The target is the flagellar protein FliT from Pseudomonadota: MEQWTQDEAIAFECARECITDLMGIQSGLLCEEENKPNPDQASIDKYKAELSRLVRERTALTVTNQTEIARVRSEYGAMVRAWRASHKAMVQ

The starting binder is a nanobody, numbered sequentially rather than by an antibody scheme: QLQLVESGGGLVQAGGSLRLSCTASGFAIIMGWFRQGPGKEREFVASIVSSGSIPNYADSVKGRFTISRDNAKNTLYLQMNSLKSEDTAVYYCAATNRFFLGLLRSADGYDYWGKGTRVTVSS

The predicted pose of the binder on its target:
């Protein structure tokens, strides 16, 4: 078993945190839809499926796959930032 | 209700270039381009988030097409270079604020659609 560097371990944990942040966003959107007077079941199913997918992706991520770690940090980080910017502008 | 209007389609020779535009009636967190060729299912071309990170492309167009957006104008662009006959399709603008992340390469992940603009690449 080869040791990984501190930078590689940090990158791995950052990627896991990006996935965790997206899971929180999806869970919030699911809760919001479920609490509507007339919830859309198709949307609920999609949010639940996405949560399951994110759990599997986070579990499957390994510190040795630095290419995948970089992809997750870049793409999911951008999605988290875009969502938060949209809701920062709407929050009063 | 978000409305999307595409423009810029037309007839172009193989090897040529074309730029598509899509004007949205309001802000969308995620916008993308899909296309549908004759007798084929609608397929993903490219997407981009409002934060301006690296865009996402289908393998078939990577290196030839560039997606961009101007958030101030609510306008999405697709610069298509080195066009091939297999790029012939109706191109659709798509958008969503509902954040279906696992479906961003699937039509099912987008809530709003334009009527499409036809691109024909002649040999």
């Amino acid at each position: 078993m080869e040791q990984w560097t501190q930078d590689e371990a940090i990158a791995f944990e950052c990627a896991r945190e990006c996935i965790t942040d997206l899971m929180g966003i999806q869970s919030g959107l699911l809760c919001e839809e479920e609490n509507k007077p007339n919830p859309d079941q198709a949307s609920i199913d999609k949010y639940k499926a996405e949560l399951s997918r994110l759990v599997r992706e986070r579990t499957a991520l390994t510190v040795t796959n630095q290419t995948e770690i970089a992809r997750v940090r870049s793409e999911y980080g951008a999605m988290v930032r875009a969502w938060r910017a949209s809701h920062k502008a709407m929050v009063q | 209700q978000l409305q999307l209007v595409e423009s810029g389609g037309g007839l172009v020779q193989a090897g040529g270039s074309l730029r598509l535009s899509c004007t949205a009636s309001g802000f969308a967190i995620i916008m993308g381009w899909f296309r549908q060729g004759p007798g084929k299912e609608r397929e993903f071309v490219a997407s981009i988030v409002s934060s301006g990170s690296i865009p996402n492309y289908a393998d078939s167009v990577k290196g030839r097409f560039t997606i961009s957006r101007d958030n101030a104008k609510n306008t999405l662009y697709l610069q298509m270079n080195s066009l091939k006959s297999e790029d012939t399709a109706v191109y659709y603008c798509a958008a969503t604020n509902r954040f279906f992340l696992g479906l961003l390469r699937s039509a099912d992940g987008y809530d709003y659609w334009g009527k499409g603009t036809r691109v024909t690449v002649s040999s």

The site is mostly helical. Binder residues 98 to 104 span a hydrophobic patch (FliT Leu22, Met79, Trp83) and a more polar stretch (FliT Ser43, Lys46, Tyr47, Glu50), while binder Ile29, Val49 and Ser51 lie along FliT Ala78 to Ser86. All structures and outcomes here are computed predictions, untested by experiment. Each step modifies the parent, the best design so far.

Problem: Does S51W give better predicted affinity than the parent has?

Solution: No, poorer. Binder Ser51 hydrogen-bonds to the backbone of FliT Ala78 and rests against Ala82. Tryptophan may be too bulky here, and the variant cannot be placed reliably.

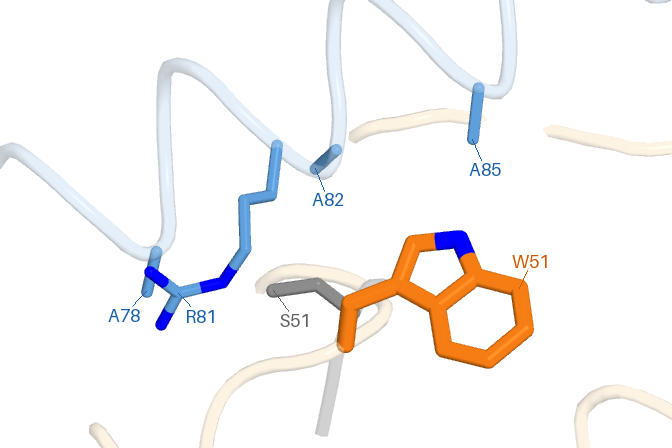
S51W near FliT Ala78 and Ala82, with the old side chain gray, the new orange and target residues blue. Each close-up shows one of several predicted models, with close polar atoms joined by dashes; the text follows the consensus of the predictions, so the two can differ.

Problem: Is S50L+L101N+D108R predicted to improve on the parent?

Solution: No, it is a setback. No dependable pose emerges. Polar asparagine plausibly suits FliT Leu22 and Met79 less than binder Leu101 does, and arginine at 108 may repel FliT Lys46.

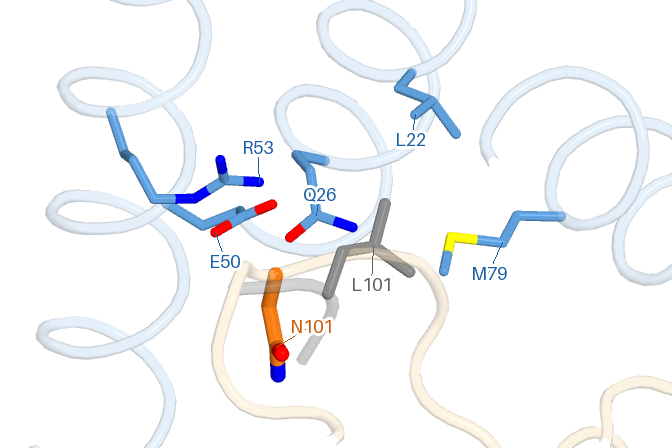
L101N, overlaid on the parent's pose, near FliT Leu22 and Met79.

Problem: What is the predicted binding consequence of S51L+S53F+L104V?

Solution: Decline. Two serines near FliT Ala78 become large and greasy, and binder Leu104, which touches FliT Met79, is shortened. The resulting pose is too uncertain to show which matters.

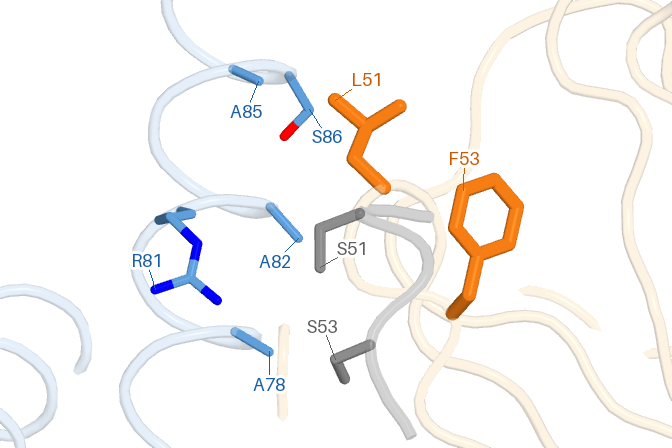
S51L+S53F near FliT Ala78, Arg81 and Ala82.

Problem: Is I29Y+S50R+I54S tolerated without loss of predicted affinity?

Solution: No, affinity is lost. Binder Ile29 packs against FliT Ala82 and Ser86, while the other two positions only graze the target. With no reliable placement, the cause stays open.

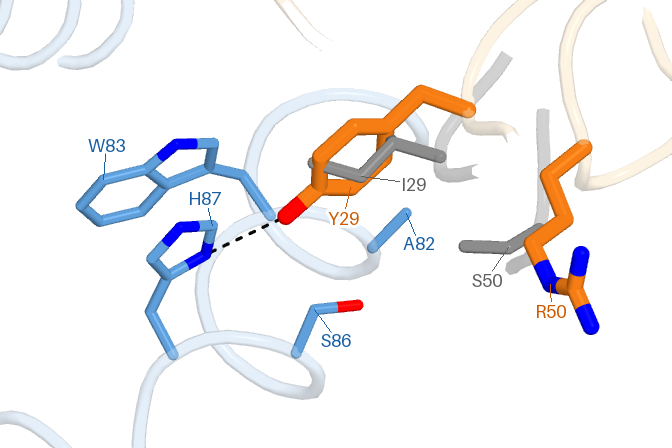
I29Y+S50R near FliT Ala82, Trp83 and Ser86.

Problem: Does S51Y improve modelled recognition of FliT?

Solution: No, it is about the same, and the parent stays. Tyrosine trades the hydrogen bond to FliT Ala78 for packing on Ala85. That bond seems dispensable, and size alone may not explain the tryptophan result.

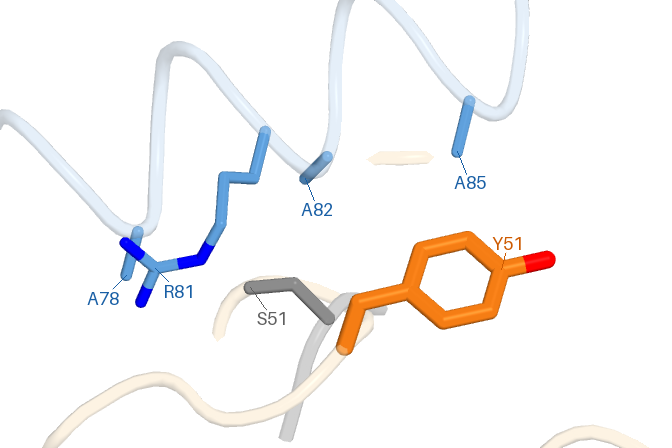
S51Y near FliT Ala78, Ala82 and Ala85.

Problem: Does V49A+R98G+F100M give better predicted affinity?

Solution: No, poorer. The binder gives up the arginine that hydrogen-bonds to FliT Ser43, the ring against Lys46 and Tyr47, and some bulk beside Ala78. Any of these could explain its uncertain pose.

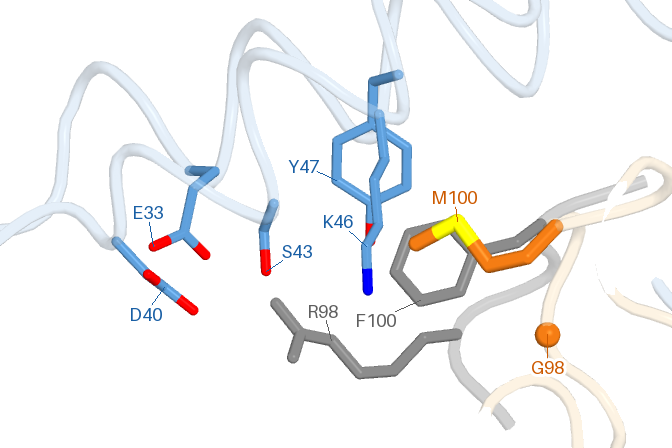
R98G+F100M near FliT Ser43, Lys46 and Tyr47.

Problem: Is F99L predicted to improve on the parent?

Solution: Yes, greatly, and it is carried forward. Leucine keeps the backbone hydrogen bond to FliT Gln26 and the packing on Met79 and Trp83, and adds Ile25. A branched side chain apparently fits this patch better than a flat ring. Binder Arg98 also gains a hydrogen bond to FliT Tyr47, while binder Ser51 loses its own to FliT Ala78.

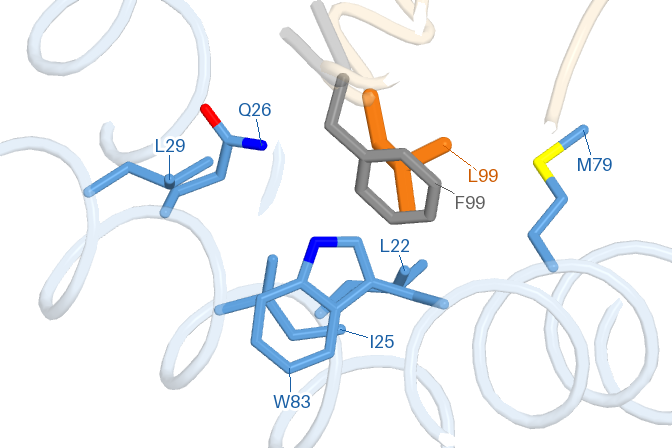
F99L near FliT Ile25, Met79 and Trp83.

Problem: What is the predicted binding consequence of I29F?

Solution: A large decline. The ring adds contacts with FliT Met79 and Ser86, but hydrogen bonds to FliT Tyr47 and Glu50 disappear elsewhere, suggesting that it shifts this parent's fit.

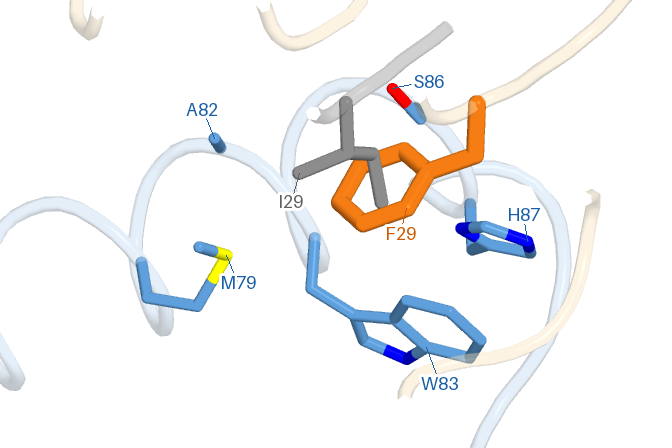
I29F near FliT Met79, Ala82 and Trp83.

Problem: Is S51D+I54L+F100W+G102Y tolerated without loss of predicted affinity?

Solution: Yes, affinity even improves, and all four are kept. Binder Tyr102 retains glycine's backbone hydrogen bond to FliT Glu50 and adds packing on Ala49 and Glu50. Binder Trp100 reaches FliT Ser43, binder Leu54 meets FliT Glu75 and Ala78, and binder Asp51 only brushes FliT Arg81. The added aromatic surface may help, though no substitution is isolated.

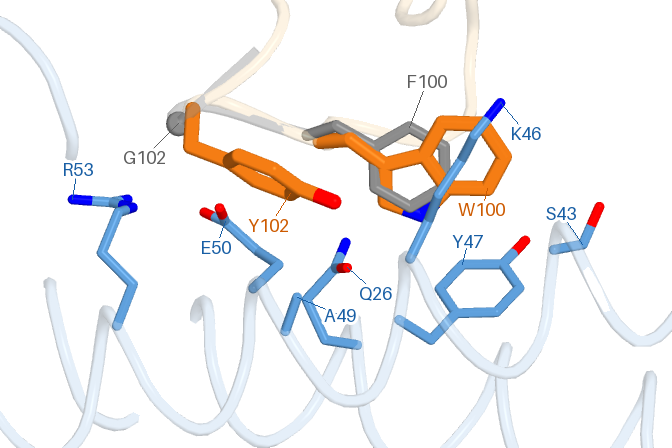
F100W+G102Y near FliT Lys46, Tyr47 and Glu50.

Problem: Does I29F+P55I+L101V improve modelled recognition?

Solution: Yes, and this becomes the parent. Binder Val101 leaves FliT Met79 and contacts FliT Leu22 and Leu54, while binder Phe29 takes up Met79. Position 55 makes no lasting contact. Perhaps the smaller valine makes room for the ring that was harmful alone.

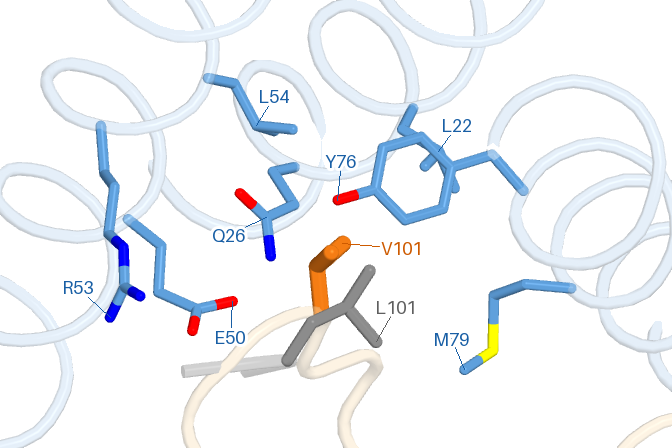
L101V near FliT Leu22, Leu54 and Tyr76.

Problem: Does F29I+R98N+W100L+Y102G give better predicted affinity?

Solution: No, far poorer. Asparagine cannot keep binder Arg98's salt bridge to FliT Glu33. Glycine forfeits tyrosine's packing on FliT Arg53 and Leu54 and its hydrogen bond to Glu57, and position 29 leaves FliT Met79. These losses probably add up.

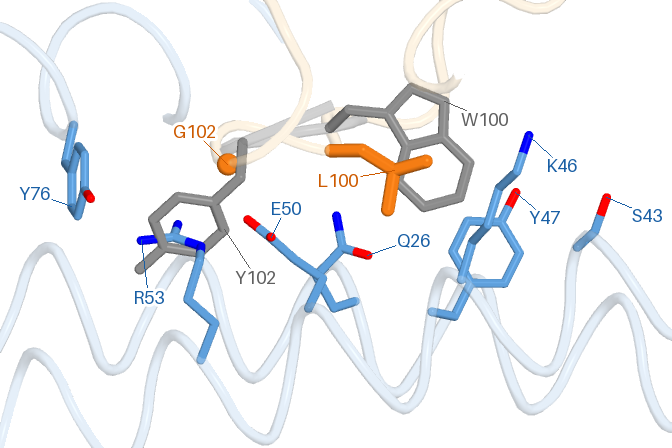
W100L+Y102G near FliT Tyr47, Glu50 and Arg53.

Problem: Is D51L+S53M+L99K+Y102K predicted to improve on the parent?

Solution: No, it is a major setback. There is no trustworthy pose, but one lysine would likely bury a charge among FliT Leu22, Ile25 and Trp83, and the other would approach positively charged FliT Arg53.

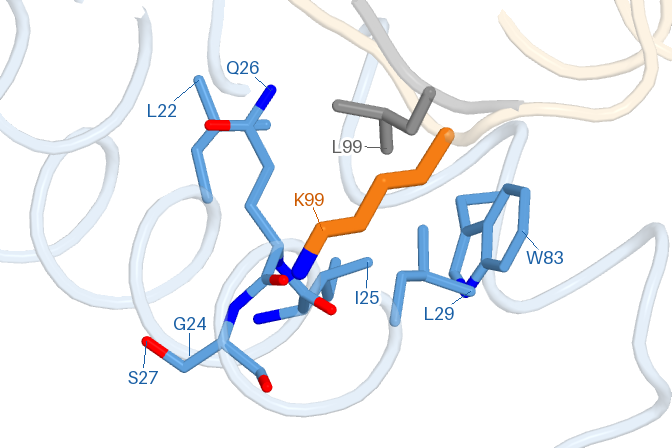
L99K, overlaid on the parent's pose, near FliT Leu22, Ile25 and Trp83.

Problem: What is the predicted binding consequence of N97R+L99S+W100M+L103G?

Solution: A steep decline. Binder Ser99 packs only against FliT Trp83, binder Met100 lets go of FliT Lys46 and Tyr47, and binder Gly103 has no stable contact. Position 97 stays peripheral, so stripping the loop of nonpolar bulk is the likelier cause.

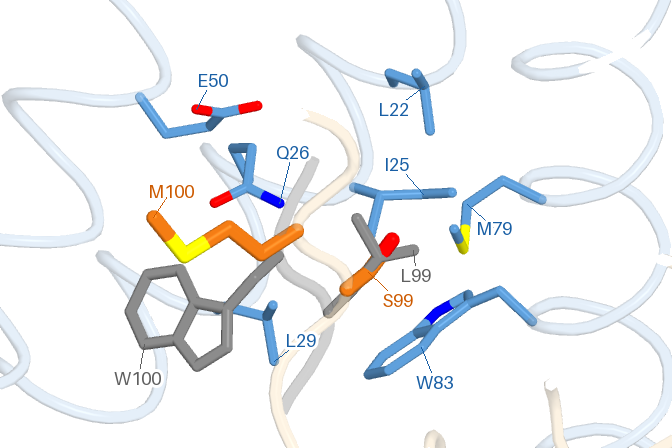
L99S+W100M near FliT Gln26, Glu50 and Trp83.

Problem: Is F27N+S50N+L99V+W100Y tolerated without loss of predicted affinity?

Solution: No, much is lost. The shorter valine misses FliT Ile25, tyrosine misses FliT Glu50, and both asparagines give up firm contact with FliT Ser86. Their separate costs are unknown.

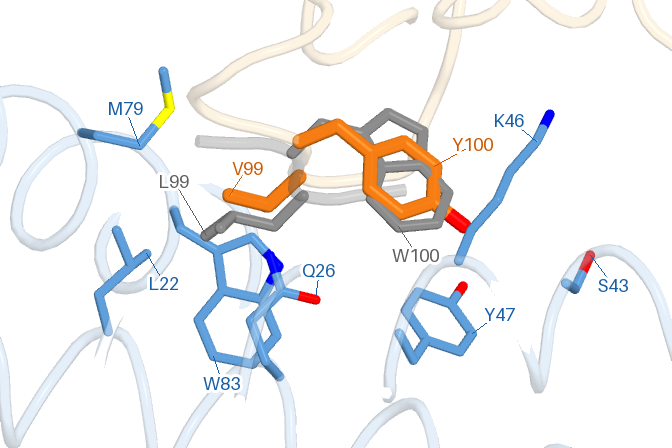
L99V+W100Y near FliT Leu22, Tyr47 and Trp83.

Problem: Does W100L+Y102R+A107V improve modelled recognition?

Solution: No, it worsens sharply. Binder Arg102 sits beside FliT Arg53, probably repelling it, and positions 100 and 102 both lose FliT Glu50. Binder Leu99 also loosens, while position 107 remains off the interface.

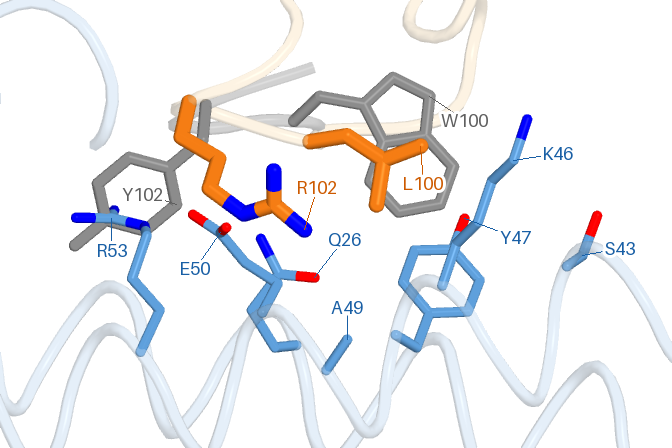
W100L+Y102R near FliT Tyr47, Glu50 and Arg53.

Problem: Does F29V give better predicted affinity?

Solution: No, far poorer. Valine still touches FliT Ala82 and Trp83 but falls short of Met79, which binder Val49 also loses. This parent seems to need the ring's reach.

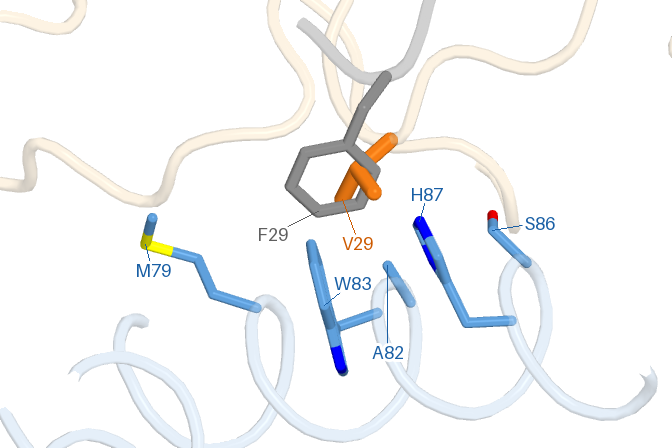
F29V near FliT Met79, Ala82 and Trp83.

Problem: Is Y102H predicted to improve on the parent?

Solution: No, it falls far behind. Histidine hydrogen-bonds to FliT Glu50 and Arg53 but misses FliT Leu54 and Glu57, and the backbone bonds from binder positions 102 and 103 to Glu50 vanish. The new polar contacts apparently cannot compensate.

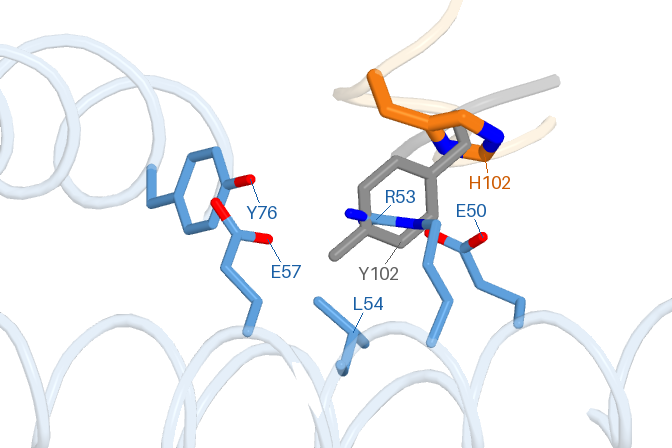
Y102H near FliT Glu50, Arg53 and Glu57.

Problem: What is the predicted binding consequence of Y102L?

Solution: Decline. Leucine preserves the backbone bond to FliT Glu50 and packing on Arg53, but loses FliT Leu54 and Glu57. Tyrosine's length and hydroxyl both appear useful.

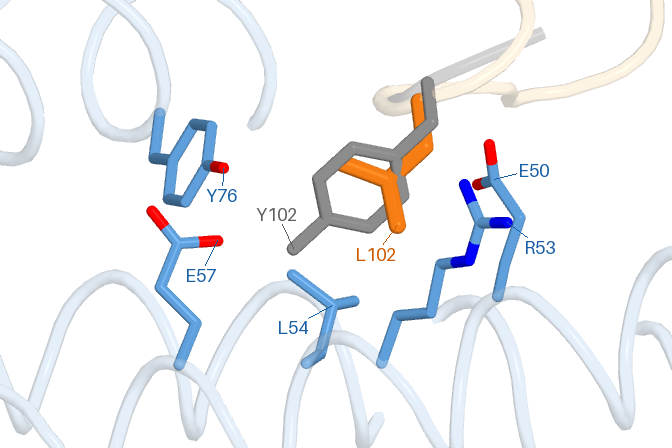
Y102L near FliT Glu50, Leu54 and Glu57.

The best design carries I29F+S51D+I54L+P55I+F99L+F100W+L101V+G102Y and is predicted to bind far better than the start, with a confidently modelled interface: QLQLVESGGGLVQAGGSLRLSCTASGFAFIMGWFRQGPGKEREFVASIVSDGSLINYADSVKGRFTISRDNAKNTLYLQMNSLKSEDTAVYYCAATNRLWVYLLRSADGYDYWGKGTRVTVSS

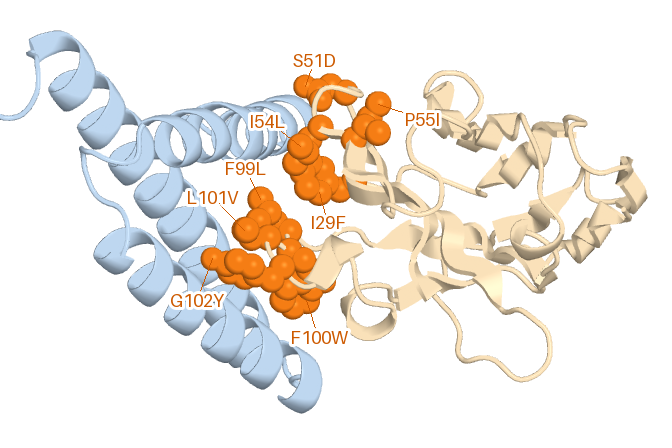
The final complex, with FliT pale blue, the binder pale orange and changed side chains as orange spheres.

The predictions favor an interface carried by binder residues 98 to 103. Against FliT's hydrophobic patch, they prefer leucine at 99, and phenylalanine at 29 when it comes with valine at 101 and isoleucine at 55. Along the polar stretch, the favored design has arginine at 98 paired with FliT Glu33, tryptophan at 100 over FliT Lys46 and Tyr47, tyrosine at 102 reaching FliT Glu57, and leucine at 103 against FliT Lys46. The binder backbone from 101 to 103 holds FliT Glu50.

They disfavor variants with polar or smaller residues at 99, positive charge facing FliT Arg53, or shorter side chains at 102. Bulk at 29 pays only in the right company, so a substitution rejected in one parent can be worth revisiting in another.